Shaping a nanobody against a Brevundimonas thioesterase-like protein

How do you cover a surface where oily and aromatic side chains lie among charged ones, across helices, strands and loops? A binder must fit the contours and compensate any polar group it takes away from water. That is the problem posed by this site on the acyl-CoA thioesterase-like C-terminal domain-containing protein from Brevundimonas sp. All structures and outcomes here are computed predictions, and none has been measured.

The target sequence is: MFGRNETDRMGVWMRTADGKPLDEARLAFLLDATFPVYWTMLPAPPAVSATADLRYDFFGPVPEDAAPDGWTYFEFVSRDSHGGWTVEDATAWAQDGRPLAVGRQLRKVLAARAPKS

The binder, a 125-residue nanobody, starts as: QVQLQESGGGTVQPGGSLKLSCSAAPESDFRPLSMGWFRQAPGQEREFVAGIDWKYGITYYADSVKGRFTISRDNAMNAVYLQMNSVKAEDTAVYYCAAIDAGGVVAGRNGFNYWGQGTQVTVSS

Predicted starting complex, target first:
Amino acid sequence: MFGRNETDRMGVWMRTADGKPLDEARLAFLLDATFPVYWTMLPAPPAVSATADLRYDFFGPVPEDAAPDGWTYFEFVSRDSHGGWTVEDATAWAQDGRPLAVGRQLRKVLAARAPKS
Amino acid sequence: QVQLQESGGGTVQPGGSLKLSCSAAPESDFRPLSMGWFRQAPGQEREFVAGIDWKYGITYYADSVKGRFTISRDNAMNAVYLQMNSVKAEDTAVYYCAAIDAGGVVAGRNGFNYWGQGTQVTVSS
Repeated sequence: MFGRNETDRMGVWMRTADGKPLDEARLAFLLDATFPVYWTMLPAPPAVSATADLRYDFFGPVPEDAAPDGWTYFEFVSRDSHGGWTVEDATAWAQDGRPLAVGRQLRKVLAARAPKS
Repeated sequence: QVQLQESGGGTVQPGGSLKLSCSAAPESDFRPLSMGWFRQAPGQEREFVAGIDWKYGITYYADSVKGRFTISRDNAMNAVYLQMNSVKAEDTAVYYCAAIDAGGVVAGRNGFNYWGQGTQVTVSS
């Protein structure tokens, strides 16, 4: 049985705990968050994966009004290949819809270790 | 091995409120990196609802619940809560607690490695 050959997509609102307005440091921090939301978009969690490449591109300074209460919208789009490679694209958006940054992570999804027989 | 246990599920009227709780069993050496809530309605795929990062307190919400649900944590109890306000019929689902703990991350695996059994939330008149 193959997994999905469709693009998986997820949108989430994210905010630092202090609730302060978004700035460049907070945007970088949210992009680097340890909660890999894209895992929720797969038919099943991968057993093991490894990051082969990771890049973020920022569209310049964060406007003062981008997220006054800190809430920033992120869209993750995950594409899976039949060879176990997964690309996750992230886009961060200001509350008014202006793009703030994009990111891409390339991962190799490794098969679970052979079942104990 | 960590076993997560959800509580607080039940029946609630549209527009009402309900609070879900999740924690590990007592005596677990559970040190979460992230915890969150997922839900699954009959005939649908499991979907993300809300999450919280333990180290930095970053909160995450699906668009469908943003502004209505609030995730929070208790660091001393290693517990996570989901306050559900202004509930709608489409919120009816089995709600699952999930966690990533330091043991799983140290082993080089990503994604949620502990799940609860689920608690039913039913929104009905």

Numbering runs sequentially along each chain, not by an antibody scheme. Each mutant is made from, and compared with, the best design so far, called the parent. The starting parent has no reliably modelled position on the target.

Is it true that Y60T, in the binder's CDR2, would leave binding unaffected? No, binding is predicted to drop. Threonine removes an aromatic ring, but neither design docks convincingly, so contacts cannot explain the loss.

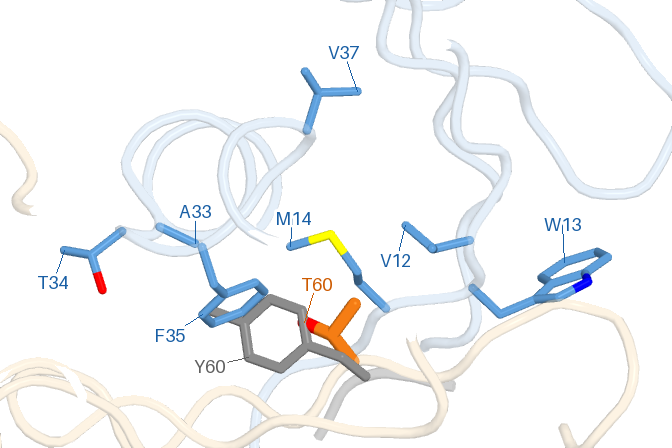
Binder mutation Y60T is shown with the old side chain gray, the new one orange, and target residues including V12, M14 and V37 blue. In every panel, a dashed line is a polar contact in that particular model; the text follows the consensus of the predictions, so the two can differ.

How would binding shift if the binder took on Y60D? It would likely weaken. A small, charged side chain replaces the ring, again with no dependable complex to interpret. Y60 stays.

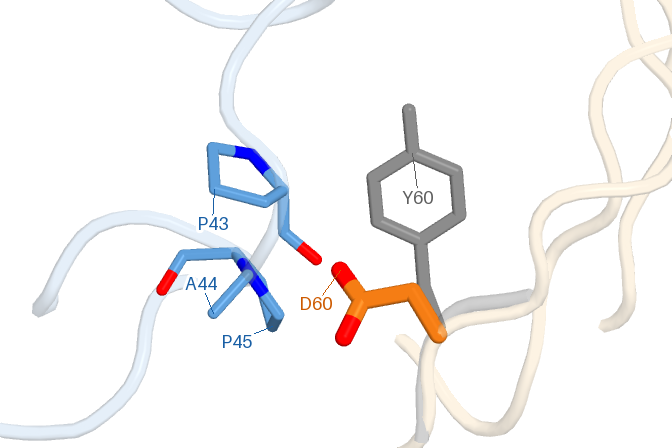
Y60D appears near target P43, A44 and P45, with the old binder laid onto the new pose.

Would you rate S34W, in CDR1, as positive, negative or null for affinity? Strongly positive, the prediction says. The nanobody now takes up a well-defined position, with W34 against target P36. The broad indole plausibly supplies a nonpolar foothold that serine cannot. This mutant becomes the parent.

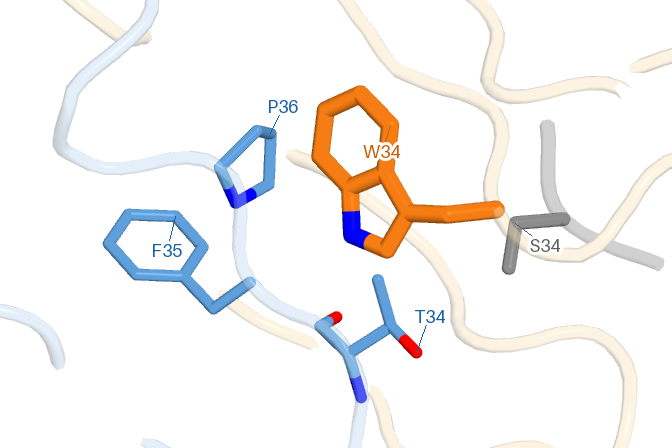
S34W is shown beside target T34, F35 and P36.

Assume I58M is introduced in CDR2. Is binding predicted to drop? Yes, and steeply. The parent's I58 rests against target M14 and L30, whereas the mutant can no longer be placed with confidence. Methionine is also hydrophobic, so isoleucine's compact, branched shape may be what matters.

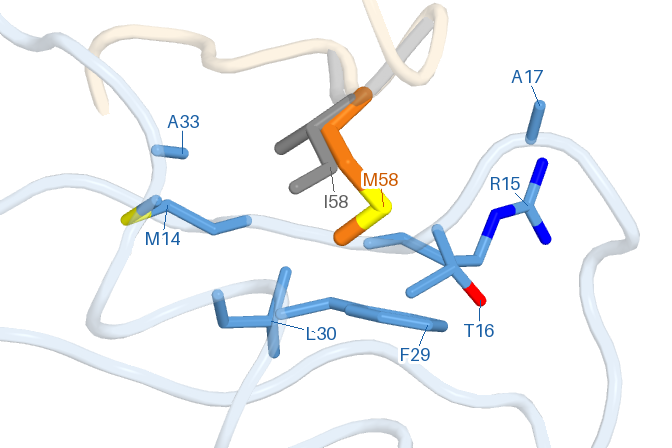
I58M is laid onto the parent's pose near target M14, F29 and L30.

Is it true that I58L, together with D101N in CDR3, would leave binding unaffected? No, predicted binding falls sharply. The defined pose disappears again. The parent's D101 has no lasting target contact, which casts suspicion on leucine: like methionine, it lacks isoleucine's branch next to the backbone. Still, the two mutations are not tested separately, and neither is kept.

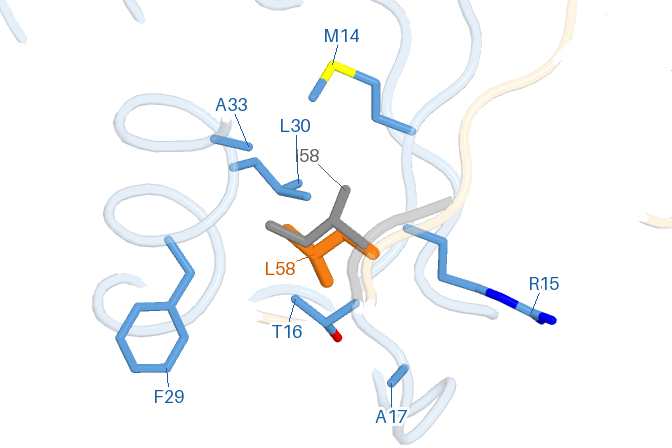
I58L is overlaid on the parent's pose near target M14, F29 and L30.

How would binding shift with R109G in CDR3? It is expected to strengthen. Arginine hydrogen-bonds to the backbone of target D32, while glycine only grazes target S49. However, binder W34 gains packing against target F35 and W39. Removing a long, charged side chain may let the aromatic surfaces settle together. The parent now carries S34W and R109G.

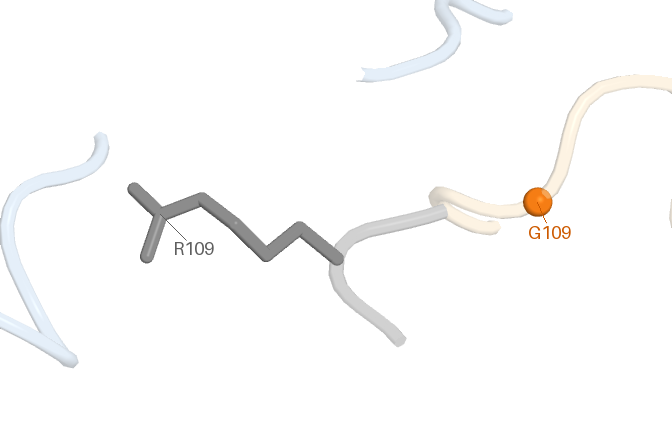
R109G is shown with the old binder laid onto the new pose and no target residue near enough to draw.

Is Y60I positive, negative or null for affinity? Negative, most likely. Isoleucine keeps tyrosine's contacts with target V12 and M14 and adds V37, but the binder shifts. Its W34 loses target F35 and W39, and its F38 also loses W39. The local gain seems to cost more valuable packing elsewhere, and Y60 remains.

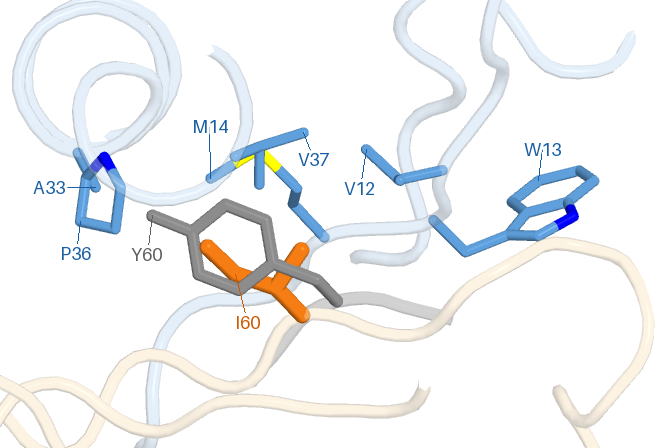
Y60I is shown among target V12, M14 and V37.

Assume T59A in CDR2 and N110G in CDR3 arrive together. Is binding predicted to drop? Yes, it is. In the parent, T59 makes a backbone-to-backbone hydrogen bond with target R15, while N110 hydrogen-bonds to target S49 and lies against S49 and A50. Both smaller replacements merely brush the target. Either loss could be responsible, and the pair is discarded.

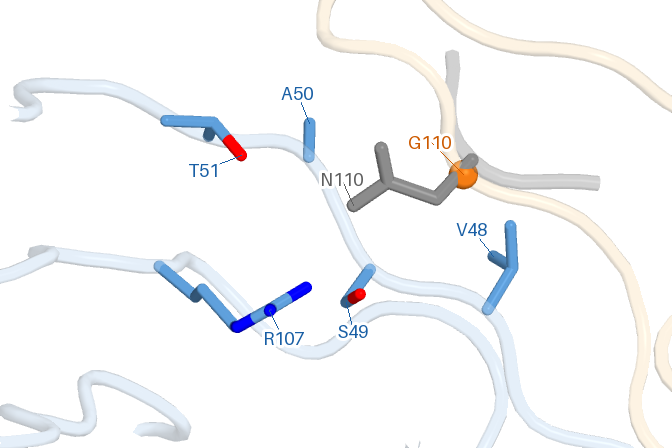
N110G is shown near target V48, S49 and A50.

Is it true that N110T would leave binding unaffected? Yes, predicted binding is essentially unchanged. Threonine retains packing on target S49 and a hydrogen bond to its backbone, though asparagine's other contacts go. Binder W34 also loses target W39, and binder Y56 loses its hydrogen bond to target D32. These contacts appear dispensable here, but without a gain the parent stands.

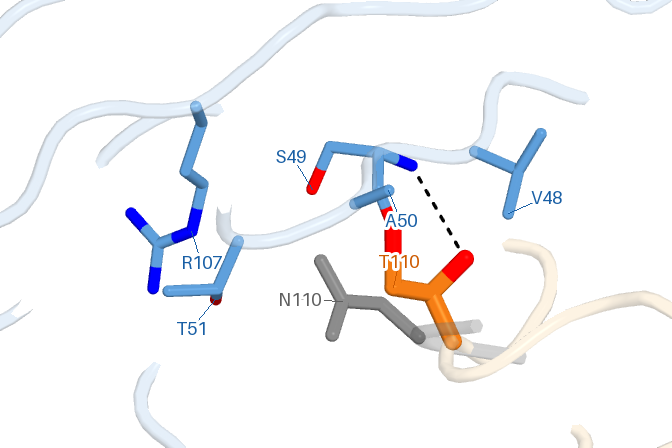
N110T is shown beside target V48, S49 and A50.

How would binding shift if the binder took on W34N? It would likely weaken. Tryptophan lies against target F35 and W39, whereas asparagine finds no steady partner. The pose moves, separating binder A98 from target W39 and binder N110 from target S49 and A50 as packing partners. A small amide seems a poor match for this aromatic patch, so W34 stays.

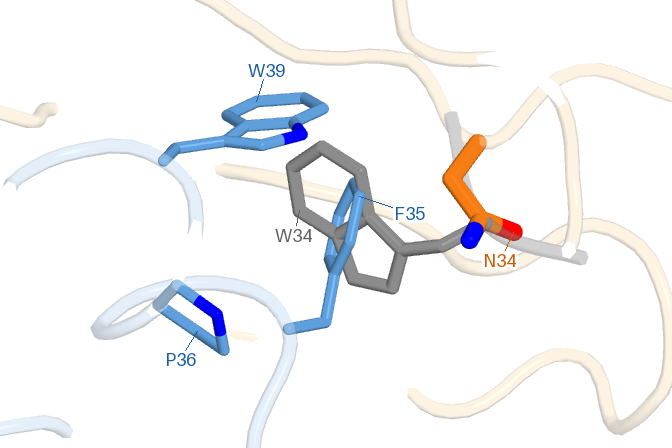
W34N is shown with target F35, P36 and W39.

Would you call T59S positive, negative or null for affinity? Null, by prediction. Serine preserves the hydrogen bond to target R15, which joins the two backbones and apparently does not need threonine's methyl group. The parent is unchanged.

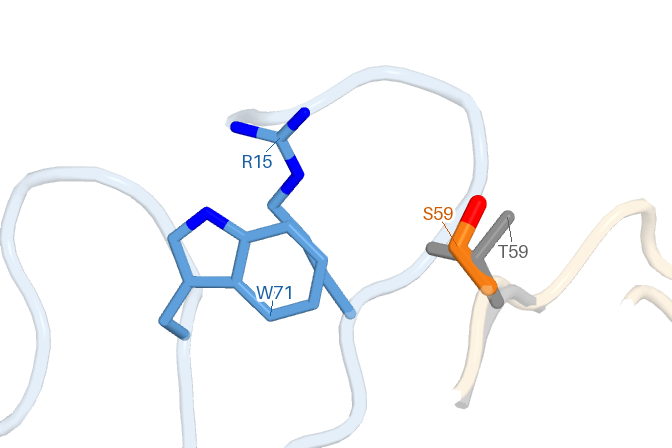
T59S is shown beside target R15 and W71.

Assume A98L is introduced at the base of CDR3. Is binding predicted to drop? No, it is predicted to stay level. Alanine touches target W39, while leucine holds no contact. Binder F38 and W115 also lose target W39, and binder N110 loses target A50. The contacts do not explain why this costs so little. The mutation is not carried forward.

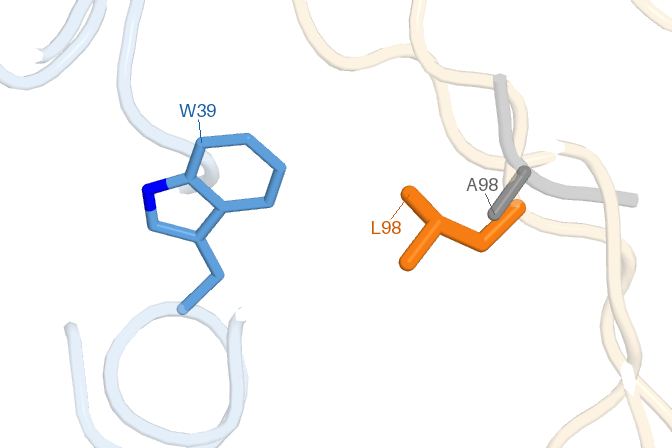
A98L is shown next to target W39.

Is it true that W34F, with Y114G in CDR3, would leave binding unaffected? No, modelled binding drops. F34 meets target P36 instead of F35 and W39, and glycine gives up tyrosine's contact with target P46. The binder moves, gaining contacts such as its F112 on target T40, while its F38 and A98 lose target W39. This pair alone cannot tell us which mutation is at fault, and neither is retained.

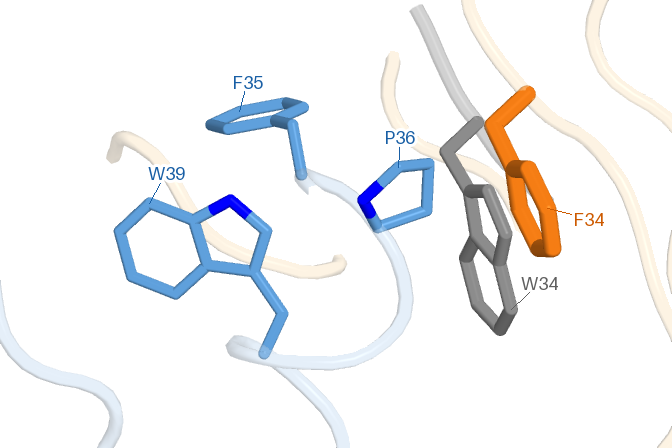
W34F, from the double mutant, is shown with target F35, P36 and W39.

How would binding shift with W34F alone? It is predicted to weaken. Phenylalanine keeps no persistent contact, and in the shifted pose binder Y56 loses its bond to target D32, while binder A98 and N110 lose packing on target W39 and S49, respectively. Being aromatic is evidently not enough, and tryptophan's larger surface may be needed. W34 is kept.

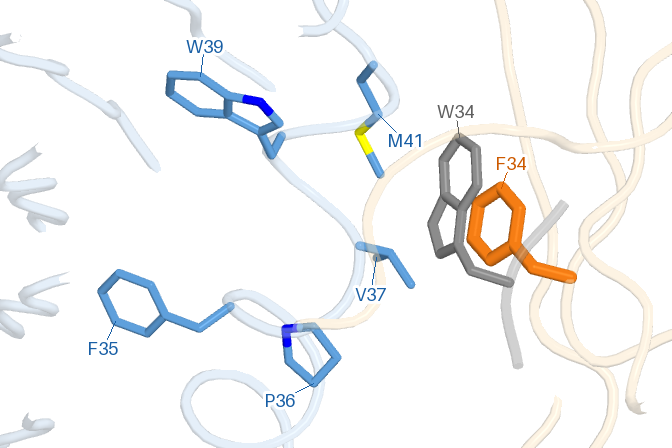
W34F alone is shown near target F35, P36 and W39.

How would you rate T59I in CDR2 with N113D in CDR3: positive, negative or null for affinity? Positive, according to the prediction. I59 keeps the backbone bond to target R15 and adds packing against target W71. D113 gives up asparagine's contact with target W39 and its hydrogen bonds to target A47. As the pose shifts, binder F112 gains target T40, binder W34 and F38 lose target W39, and binder Y56 loses its bond to target D32. New nonpolar packing may outweigh these losses, but neither mutation can take sole credit. Both are kept.

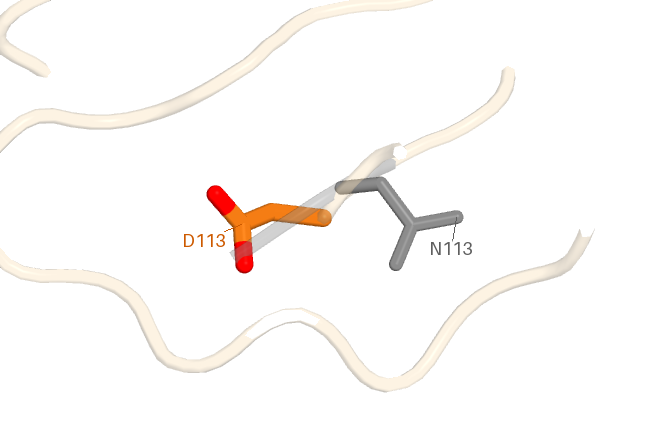
N113D is shown with the old binder laid onto the new pose and no target residue within drawing range.

The best design overall carries S34W, T59I, R109G and N113D. It has a confidently modelled interface and is predicted to bind far better than the start.

Its sequence is: QVQLQESGGGTVQPGGSLKLSCSAAPESDFRPLWMGWFRQAPGQEREFVAGIDWKYGIIYYADSVKGRFTISRDNAMNAVYLQMNSVKAEDTAVYYCAAIDAGGVVAGGNGFDYWGQGTQVTVSS

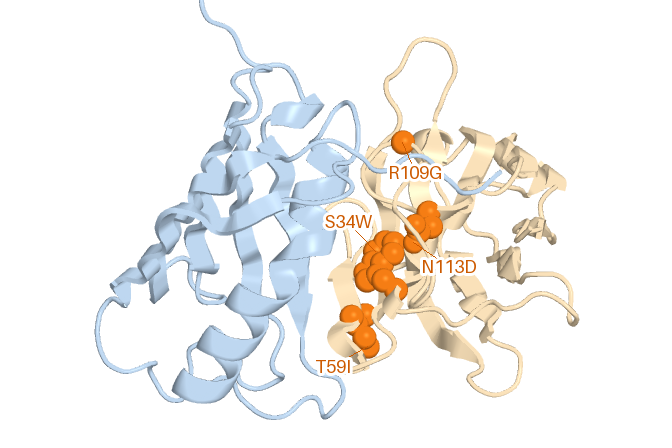
The final complex shows the target in pale blue and the binder in pale orange, with side chains that differ from the start as orange spheres.

What, then, does this target want from a binder? The predictions favor tryptophan at binder position 34, ending up against target P36, and isoleucine at 58, against target F29 and L30. They favor tyrosine at 60, which covers target V12, M14 and V37 and hydrogen-bonds to the backbone of A33. Binder I59 and Y61 pair their backbones with target R15 and W13, respectively, and both lean on target W71. Around this core, binder F48 meets target M10 and V12, binder I100 meets target W39, and binder F38 and F112 meet target T40.

The predictions also prefer glycine to arginine at binder position 109, and support I59 and D113 as a pair. They argue against smaller residues at 34, against threonine, aspartate or isoleucine at 60, against methionine and probably leucine at 58, and against trimming 59 and 110 together. On this surface, the shape of a hydrophobic side chain appears to matter as well as its oiliness.